Side-chain swaps in a nanobody against a cysteine protease inhibitor

The target was a eukaryotic cysteine protease inhibitor: MSRPGGLGNARPADDEVNLLVAGVKADLENKAGRTFADLKPVSYATQVVAGINYFVKIAVAEGEYIHARIYRDLQRNVSVHSVQTGKSETDELEYF

The starting binder was a nanobody: EVQLVESGGGLVQAGGSLRLSCVASGITDGLELMAWYRQPPGNERDWVATIFEDQTGYADSVKGRFTVSRDNAKNTLYLQMNSLEPEDTATYYCWDYKRRIWGQGTLVTVSS

The two are predicted to dock like this:
């Protein structure tokens, strides 16, 4: 059964998503309205549009998580669309 | 060294169907993220569809009418176009994201 919005299955963070998140740390902080000492991607899901939307669960402190929506277009430009704060380890990645 | 060749274009009446192919030659590691674009006469290239793994995405103007698919054994990307409209008239190009290459295009003309 497909998930709402055509979101793919969640998978563990890998080198690609680690680099993606590292490259947008300042944008993530701006969207979240706070700074983060560290960002550790945990898992992610993708949605194919023109390029790819990455929905990433990111550990930002002990027991604290955010979900980030990061877009990479077909020319490899990257932007942060939005961030959800106050997430738990067990909250599922969903379209937003 | 890697080349993309589109085929299957032609003249079709409105309401008709066509299936485009994009064959990738010189590929040793398979297809990954692939897209179809189209360029109407006198206009810029517009995104049509993307396929990545088992996920697909479509421009609003083609949703429900076009289907992108691929056959990795043949290194071939497909675009099934149903319920064609005159506004679908364009040169259709495939795009390989990993290799940043375009095909040479195949012309589709939809007559009313």
């Amino acid at each position: 059964m497909s998930r709402p919005g055509g979101l793919g299955n969640a998978r563990p963070a890998d080198d690609e998503v680690n680099l993606l998140v590292a490259g947008v740390k300042a944008d993530l902080e701006n969207k979240a309205g706070r700074t983060f000492a560290d960002l550790k991607p945990v898992s992610y899901a993708t949605q194919v549009v023109a390029g790819i939307n990455y929905f990433v669960k990111i550990a930002v402190a002990e027991g604290e998580y955010i979900h980030a929506r990061i877009y990479r277009d077909l020319q490899r430009n990257v932007s942060v669309h939005s961030v959800q704060t106050g997430k738990s380890e067990t909250d599922e990645l969903e379209y937003f | 060294e890697v080349q993309l060749v589109e085929s299957g274009g032609g003249l079709v009446q409105a309401g008709g169907s066509l299936r485009l192919s994009c064959v990738a030659s010189g590929i040793t590691d398979g297809l990954e993220l692939m897209a179809w674009y189209r360029q109407p006469p006198g206009n810029e290239r517009d995104w049509v569809a993307t396929i990545f793994e088992d996920q697909t995405g479509y421009a609003d103007s083609v949703k429900g009418r076009f289907t992108v698919s691929r056959d990795n054994a043949k290194n071939t990307l497909y675009l099934q176009m149903n319920s064609l409209e005159p506004e679908d008239t364009a040169t259709y190009y495939c795009w390989d994201y990993k290799r940043r290459i375009w095909g040479q295009g195949t012309l589709v003309t939809v007559s009313s």

Residues were numbered sequentially along each chain, without an antibody numbering scheme. Structures and effects alike were computed, the effects from interface scores, and nothing was measured by experiment.

The site on the target combined nonpolar Val48, Val49, Ala50, Ile52 and Leu74 with polar Thr46 and charged Arg11 and Arg76. The binder's CDR2 loop and framework Trp47 covered the stretch around target Val48, and binder Glu53 formed a salt bridge with target Arg11. CDR1, CDR3 and framework Tyr37 gathered around target Leu74. Each trial was compared with the parent sequence, meaning the best design up to that point.

Trial 1 combined Gln55Arg in CDR2 with Tyr97Leu in CDR3, and greatly underperformed in silico. Gln55 had hydrogen-bonded to target Thr46, while Tyr97 had rested against target Leu74 and Arg76. The variant could not be placed reliably on the target, and either swap could have been responsible.

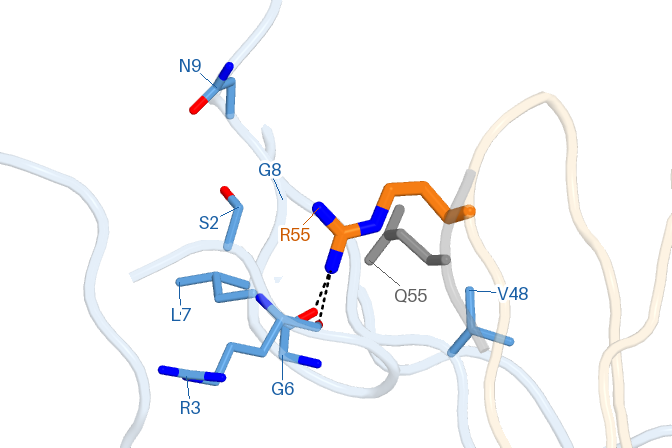
Gln55Arg, with the old side chain gray, the new one orange and target residues, including Gly6, Gly8 and Val48, blue. In every panel, a dashed line is a polar contact in that particular model; the discussion ignores those that don't recur across predictions.

Trial 2 made two CDR2 swaps, Phe52Val and Gly57Leu, and was far inferior by the score. Phe52 had covered target Val48 and Ile52, whereas Gly57 had only grazed the target. No dependable binding geometry emerged. Lost ring surface or crowding by leucine might explain that.

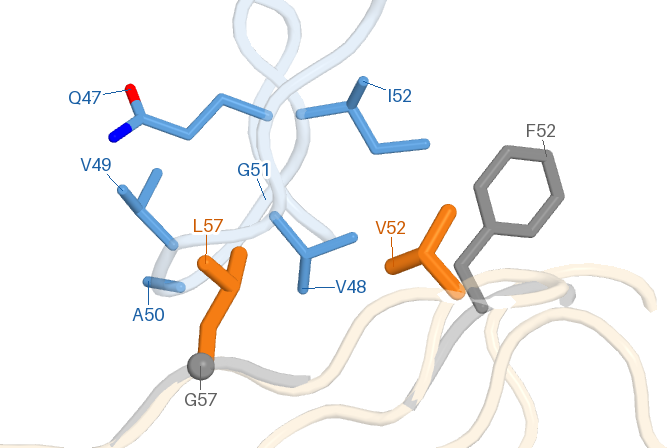
Phe52Val and Gly57Leu laid onto the earlier design's pose, near target Val48, Val49 and Ile52.

Phe52Pro, alone in trial 3, underperformed severely in silico. The complex could not be modelled with confidence. Proline removes the aromatic ring and restricts the backbone, so it may have cost both the packing on target Val48 and Ile52 and the shape of CDR2.

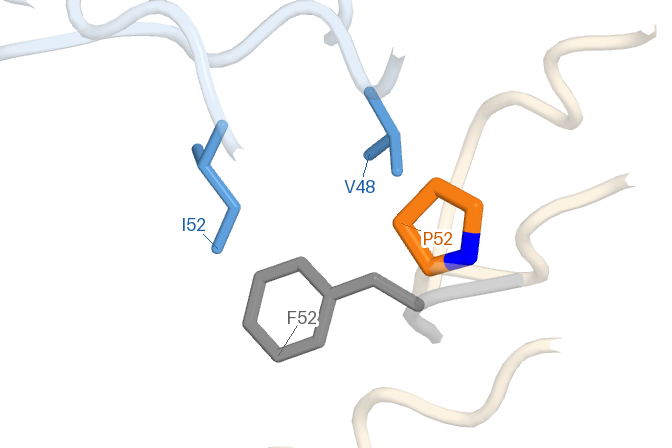
Phe52Pro beside target Val48 and Ile52.

In trial 4, the CDR2 swap Thr56Val outperformed the parent sequence in silico and was carried forward. Threonine had brushed target Val48, and valine brushed both Val48 and Gly5. The swap replaced a hydroxyl with a methyl at the rim of the interface, but such faint contacts did not explain the gain.

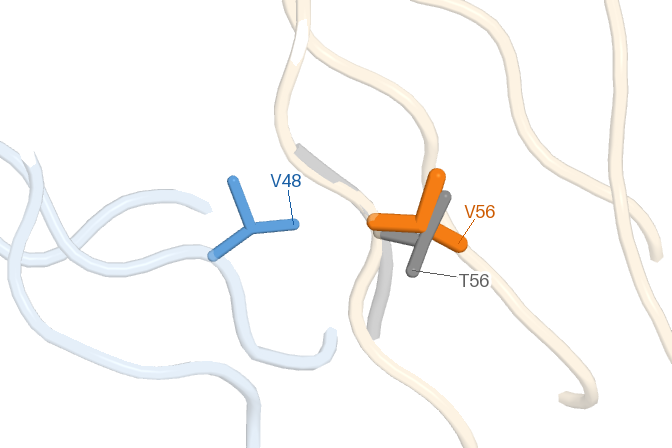
Thr56Val beside target Val48.

Trial 5 paired Tyr97Gln with Lys98Asp in CDR3, and the result was far inferior by the score. Gln97 still lay against target Leu74 and Arg76 and added a hydrogen bond to the backbone of Asp73, while binder Asp98 formed a salt bridge with target Arg76. One reading was that these polar additions could not replace an aromatic ring, although this trial did not separate the swaps.

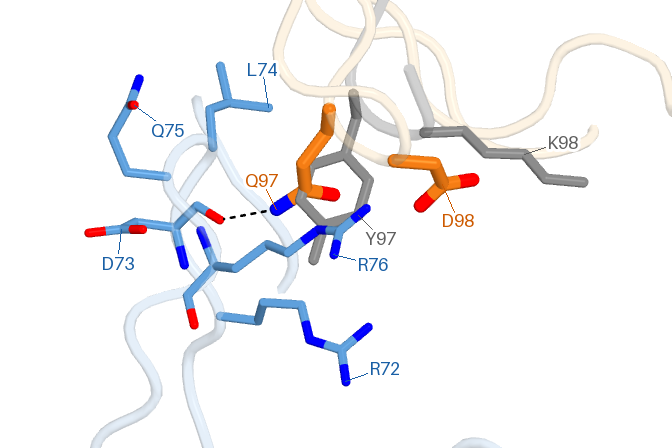
Tyr97Gln and Lys98Asp with target Arg72 through Arg76.

Trial 6 introduced Gly57Ser in CDR2, which underperformed in silico. Where glycine had hardly reached the target, serine pressed against target Val48 and Val49 and hydrogen-bonded to the Val49 backbone. Binder Thr50 lost its own bond to that backbone while gaining contact with target Ala50, so the serine may have displaced a useful interaction.

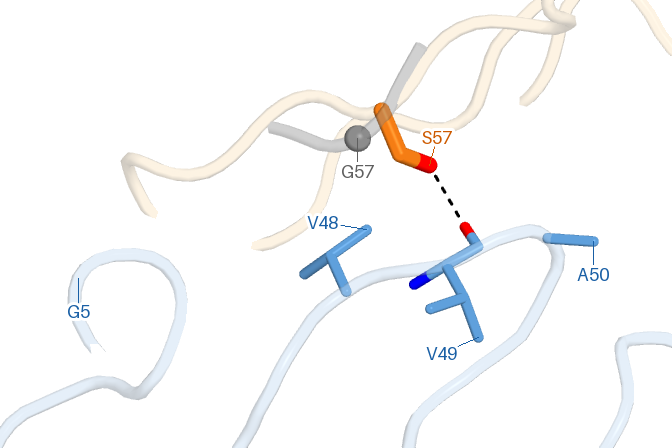
Gly57Ser with target Gly5, Val48, Val49 and Ala50.

With Leu33Glu in CDR1 and Tyr97Arg in CDR3, trial 7 proved greatly inferior by the score. Leu33 had contacted target Ile52 and Leu74, and Tyr97 target Leu74 and Arg76. The variant's placement was uncertain. Both swaps put charges where nonpolar surfaces had met, which was plausibly costly because charged groups resist leaving water.

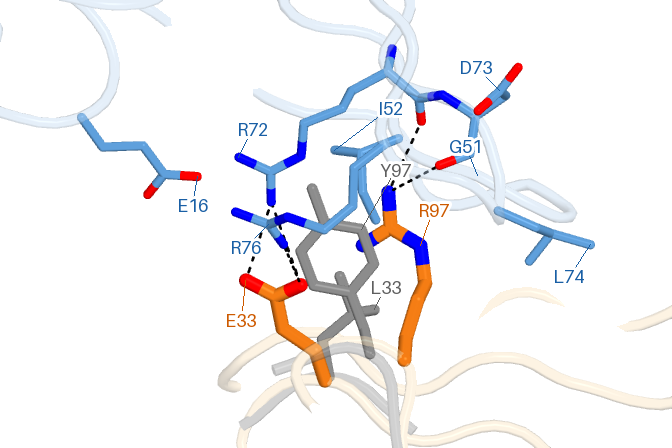
Leu33Glu and Tyr97Arg with target residues including Ile52, Leu74 and Arg76.

Gly57Tyr, the CDR2 swap of trial 8, underperformed by a wide margin in silico. Glycine had skimmed target Gly5 and Val48, and tyrosine gave no trustworthy complex. As with leucine in trial 2, there may have been too little room for a bulky side chain.

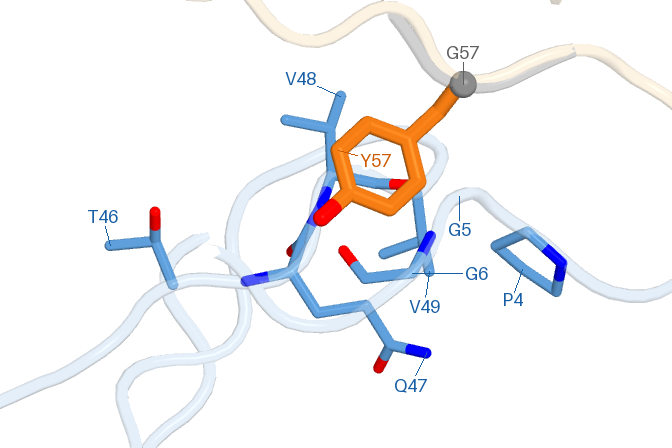
Gly57Tyr laid onto the earlier design's pose, near target Gly5, Val48 and Val49.

Trial 9 changed CDR3 through Tyr97Asn and Arg100Gln, and was far inferior by the score. Binder Arg100 had lain against target Arg76 despite their like charges. Any relief of repulsion was apparently outweighed by lost packing at one or both positions, but no reliable model was available to show it.

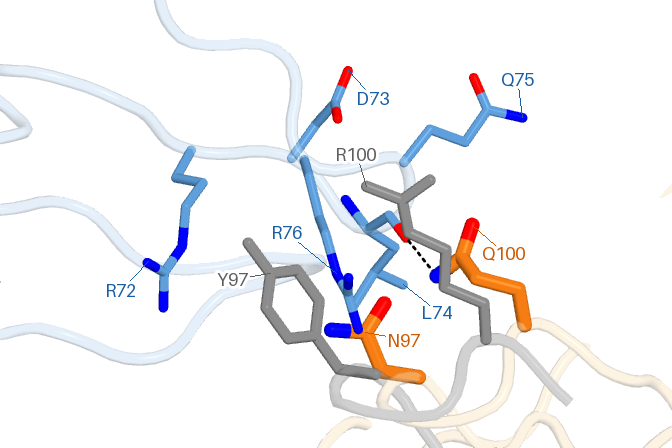
Tyr97Asn and Arg100Gln with target Arg72 through Arg76.

Trial 10 joined Leu33Ile in CDR1 to the reversion Val56Thr, and the pair underperformed in silico. Ile33 kept the contact with target Ile52 but no longer reached Leu74, although binder Trp95 gained a hydrogen bond to that leucine's backbone. Both the lost contact and the undoing of trial 4 could have contributed.

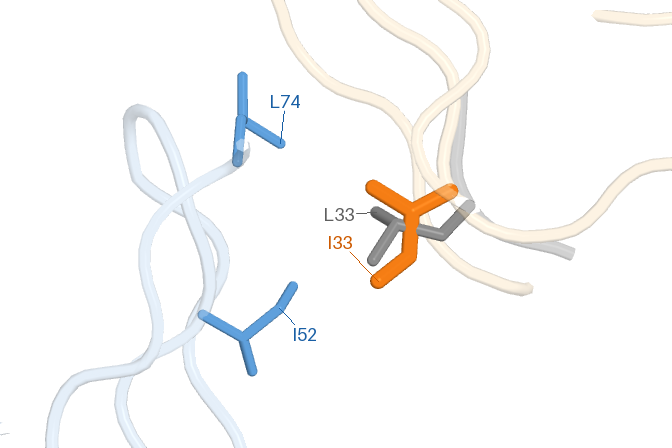
Leu33Ile with target Ile52 and Leu74.

Trial 11 tested Lys98Asp alone and came out about level with the parent sequence, which was retained. Either residue hydrogen-bonded to target Arg76 through its own backbone, and this time no salt bridge formed. Since aspartate was tolerated, the loss in trial 5 probably arose from Tyr97Gln.

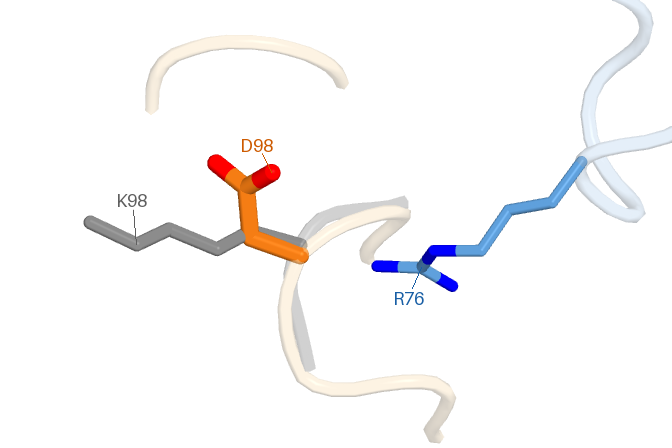
Lys98Asp beside target Arg76.

Phe52Tyr and Tyr97His together made trial 12 far inferior by the score. Tyr52 still covered target Val48 and Ile52 and gained a hydrogen bond to Glu16, but lacked the contact with target Thr46 that Phe52 made in this parent sequence. His97 kept tyrosine's partners. These modest differences did not account for so large a drop.

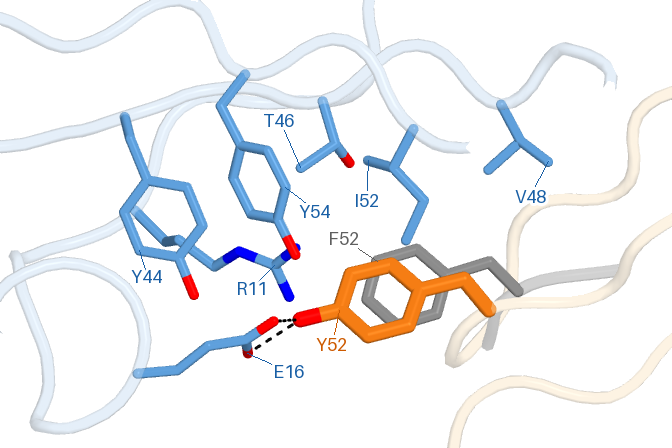
Phe52Tyr with target residues including Glu16, Thr46, Val48 and Ile52.

In trial 13, Gln55Gly in CDR2 underperformed heavily in silico. Removing the side chain took away the group that had bonded to target Thr46 and leaned on Val48, and left the binding mode unresolved. This suggested that glutamine was an anchor, though glycine may also have loosened the loop.

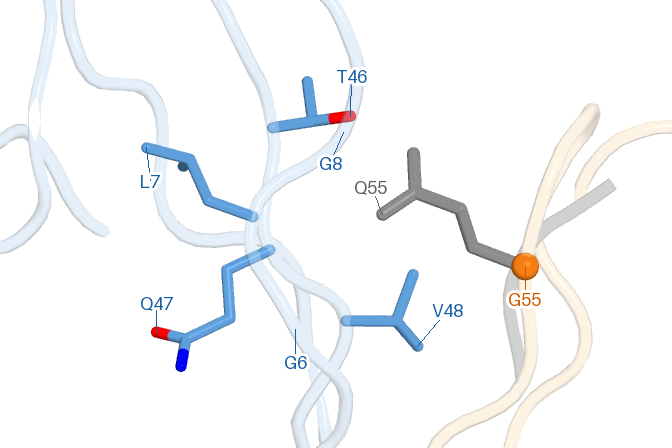
Gln55Gly laid onto the earlier design's pose, near target Thr46, Gln47 and Val48.

Trial 14 placed Leu33Tyr in CDR1, was superior by the score and became the parent sequence. Like leucine, tyrosine spanned target Ile52 and Leu74, and binder Ala35 now met Leu74 as well. The larger ring probably filled this nonpolar region more snugly.

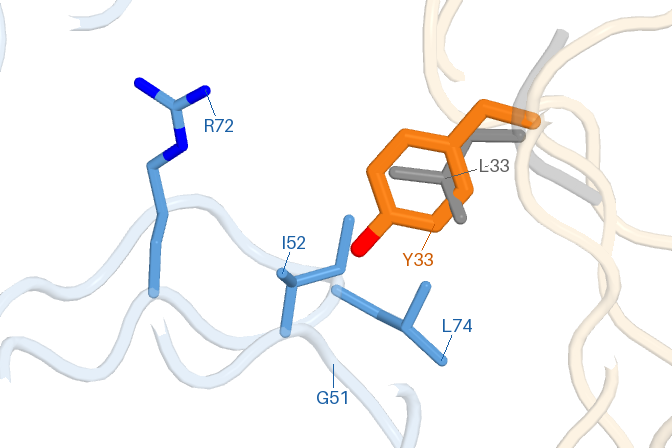
Leu33Tyr with target Gly51, Ile52, Arg72 and Leu74.

Trial 15 combined Phe52Tyr with Tyr97Asn and greatly underperformed in silico. Tyr52 again bonded to target Glu16. Asn97 bonded to the backbone of target Leu74, but gave up the packing on Leu74 and Arg76 and a hydrogen bond that Tyr97 now made to target Arg72. Binder Ala35 and Trp95 also lost their hold on target Leu74. New hydrogen bonds seemed a poor exchange for packing, though neither swap was isolated.

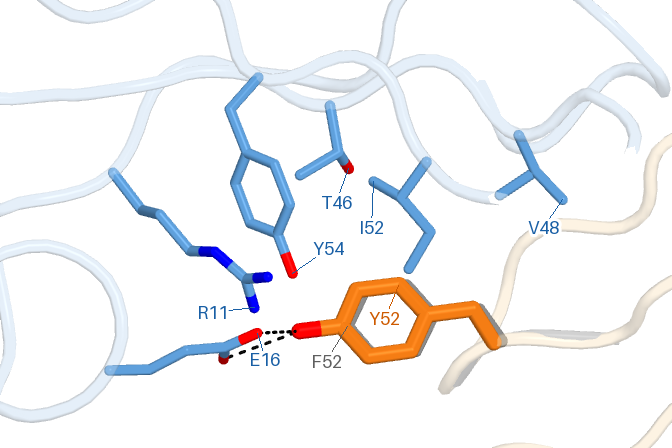
Phe52Tyr with target residues including Arg11, Glu16, Val48 and Ile52.

The CDR3 swaps Tyr97Phe and Lys98Tyr, in trial 16, outperformed the parent sequence in silico, and both were kept. Phe97 retained the contacts with target Leu74 and Arg76, and lay against Arg72 instead of hydrogen-bonding to it. Tyr98 exchanged the backbone bond to target Arg76 for packing and a hydrogen bond with target Glu16. The benefit could have come from either ring or from both.

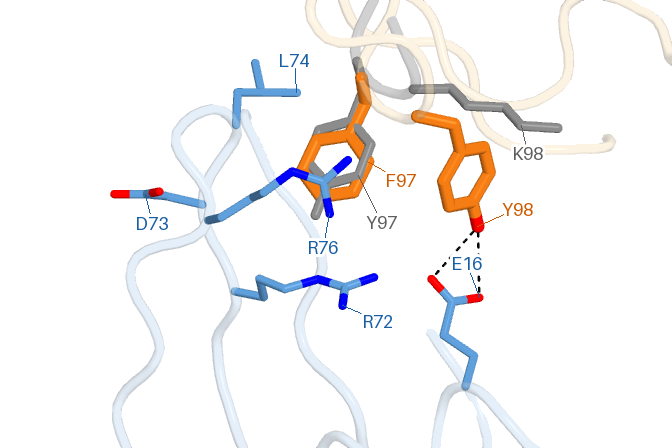
Tyr97Phe and Lys98Tyr with target Glu16, Arg72, Leu74 and Arg76.

Trial 17 repeated Gly57Ser on the new parent sequence, left the score essentially unchanged and was not kept. Serine made the same contacts with target Val48 and Val49 as in trial 6, but binder Thr50 lost no bond this time. That might explain why one swap fared differently in two backgrounds.

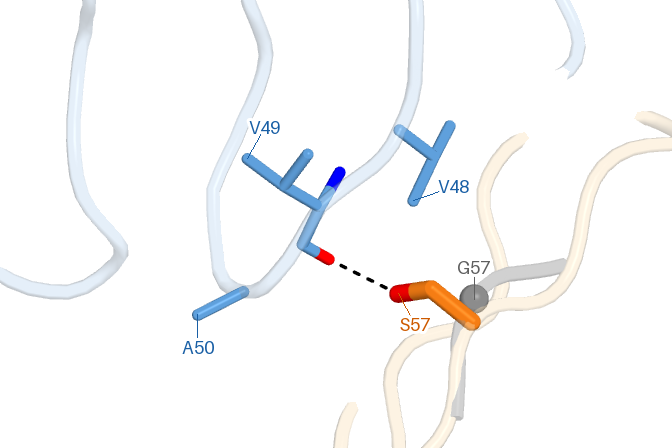
Gly57Ser with target Val48, Val49 and Ala50.

Trial 18 brought Phe97Val and Arg100Lys into CDR3 and was far inferior by the score. Val97 lost the contact with target Arg72 and the backbone bond to Arg76, while Lys100 left target Arg76 and merely grazed Gln75. Binder Trp95 stopped packing against target Leu74, and binder Tyr98 shifted from target Glu16 to Arg76, suggesting that the whole loop had been disturbed.

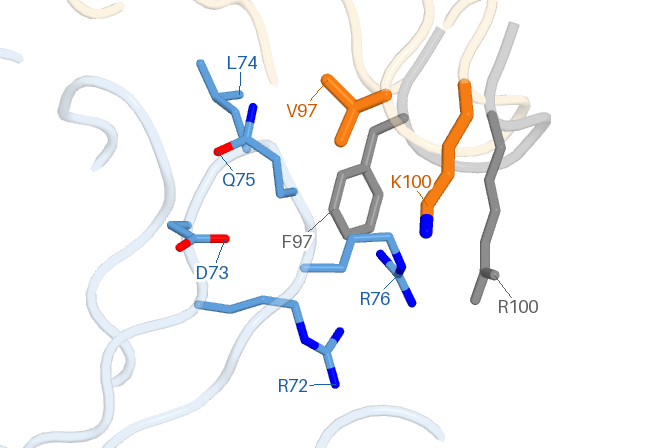
Phe97Val and Arg100Lys with target Arg72 through Arg76.

In trial 19, Val56Trp in CDR2 performed on a par with the parent sequence in silico and was not adopted. Tryptophan, like valine, made only glancing contact with target Val48, so its extra bulk presumably lay outside the interface.

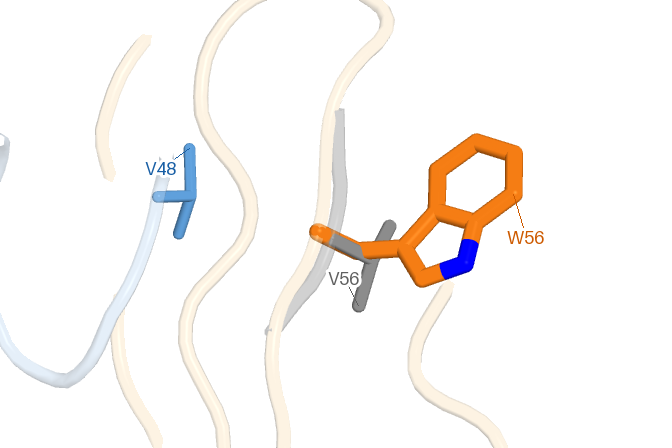
Val56Trp beside target Val48.

The best design was that of trial 16, carrying Leu33Tyr, Thr56Val, Tyr97Phe and Lys98Tyr. It far outperformed the starting nanobody in silico, and its interface was predicted with confidence.

Its sequence was: EVQLVESGGGLVQAGGSLRLSCVASGITDGLEYMAWYRQPPGNERDWVATIFEDQVGYADSVKGRFTVSRDNAKNTLYLQMNSLEPEDTATYYCWDFYRRIWGQGTLVTVSS

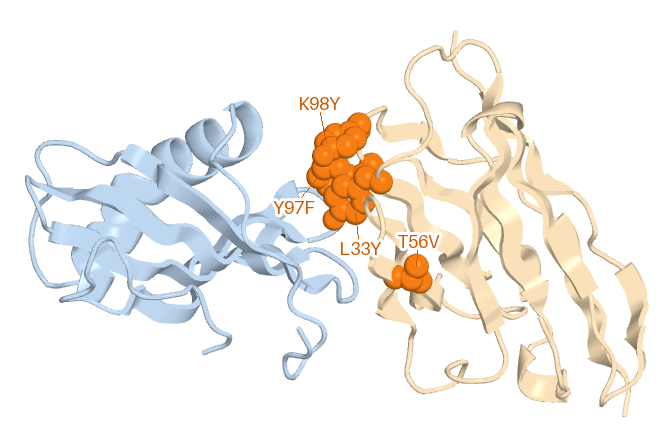
The final complex, with the target pale blue, the binder pale orange and the side chains that differ from the start as orange spheres.

Taken together, the predictions favored aromatic side chains over the target's nonpolar Val48, Ile52 and Leu74. In the binder, that meant tyrosine at 33 and phenylalanine at 52 and 97, the last accompanied by a tyrosine at 98 that reached target Glu16. They also favored keeping Gln55 for its bond to target Thr46, and valine over threonine at the peripheral position 56.

Binder Ala35, Tyr37 and Trp95 completed the modelled enclosure of target Leu74, while binder Trp47, Thr50 and Glu53 engaged target Val48 through Ala50 and Arg11. None of these was varied. Binder Arg100 remained beside target Arg76 despite the like charge, but was never tested alone.

The predictions disfavored proline at binder position 52, glycine at 55 and bulk at 57, where glycine sufficed. Every variant without tyrosine or phenylalanine at 97 fared much worse, as did the one with a charge at 33, although each carried a second swap. Added hydrogen bonds or a salt bridge did not reliably improve predicted binding, and the favored designs all kept the nonpolar packing intact.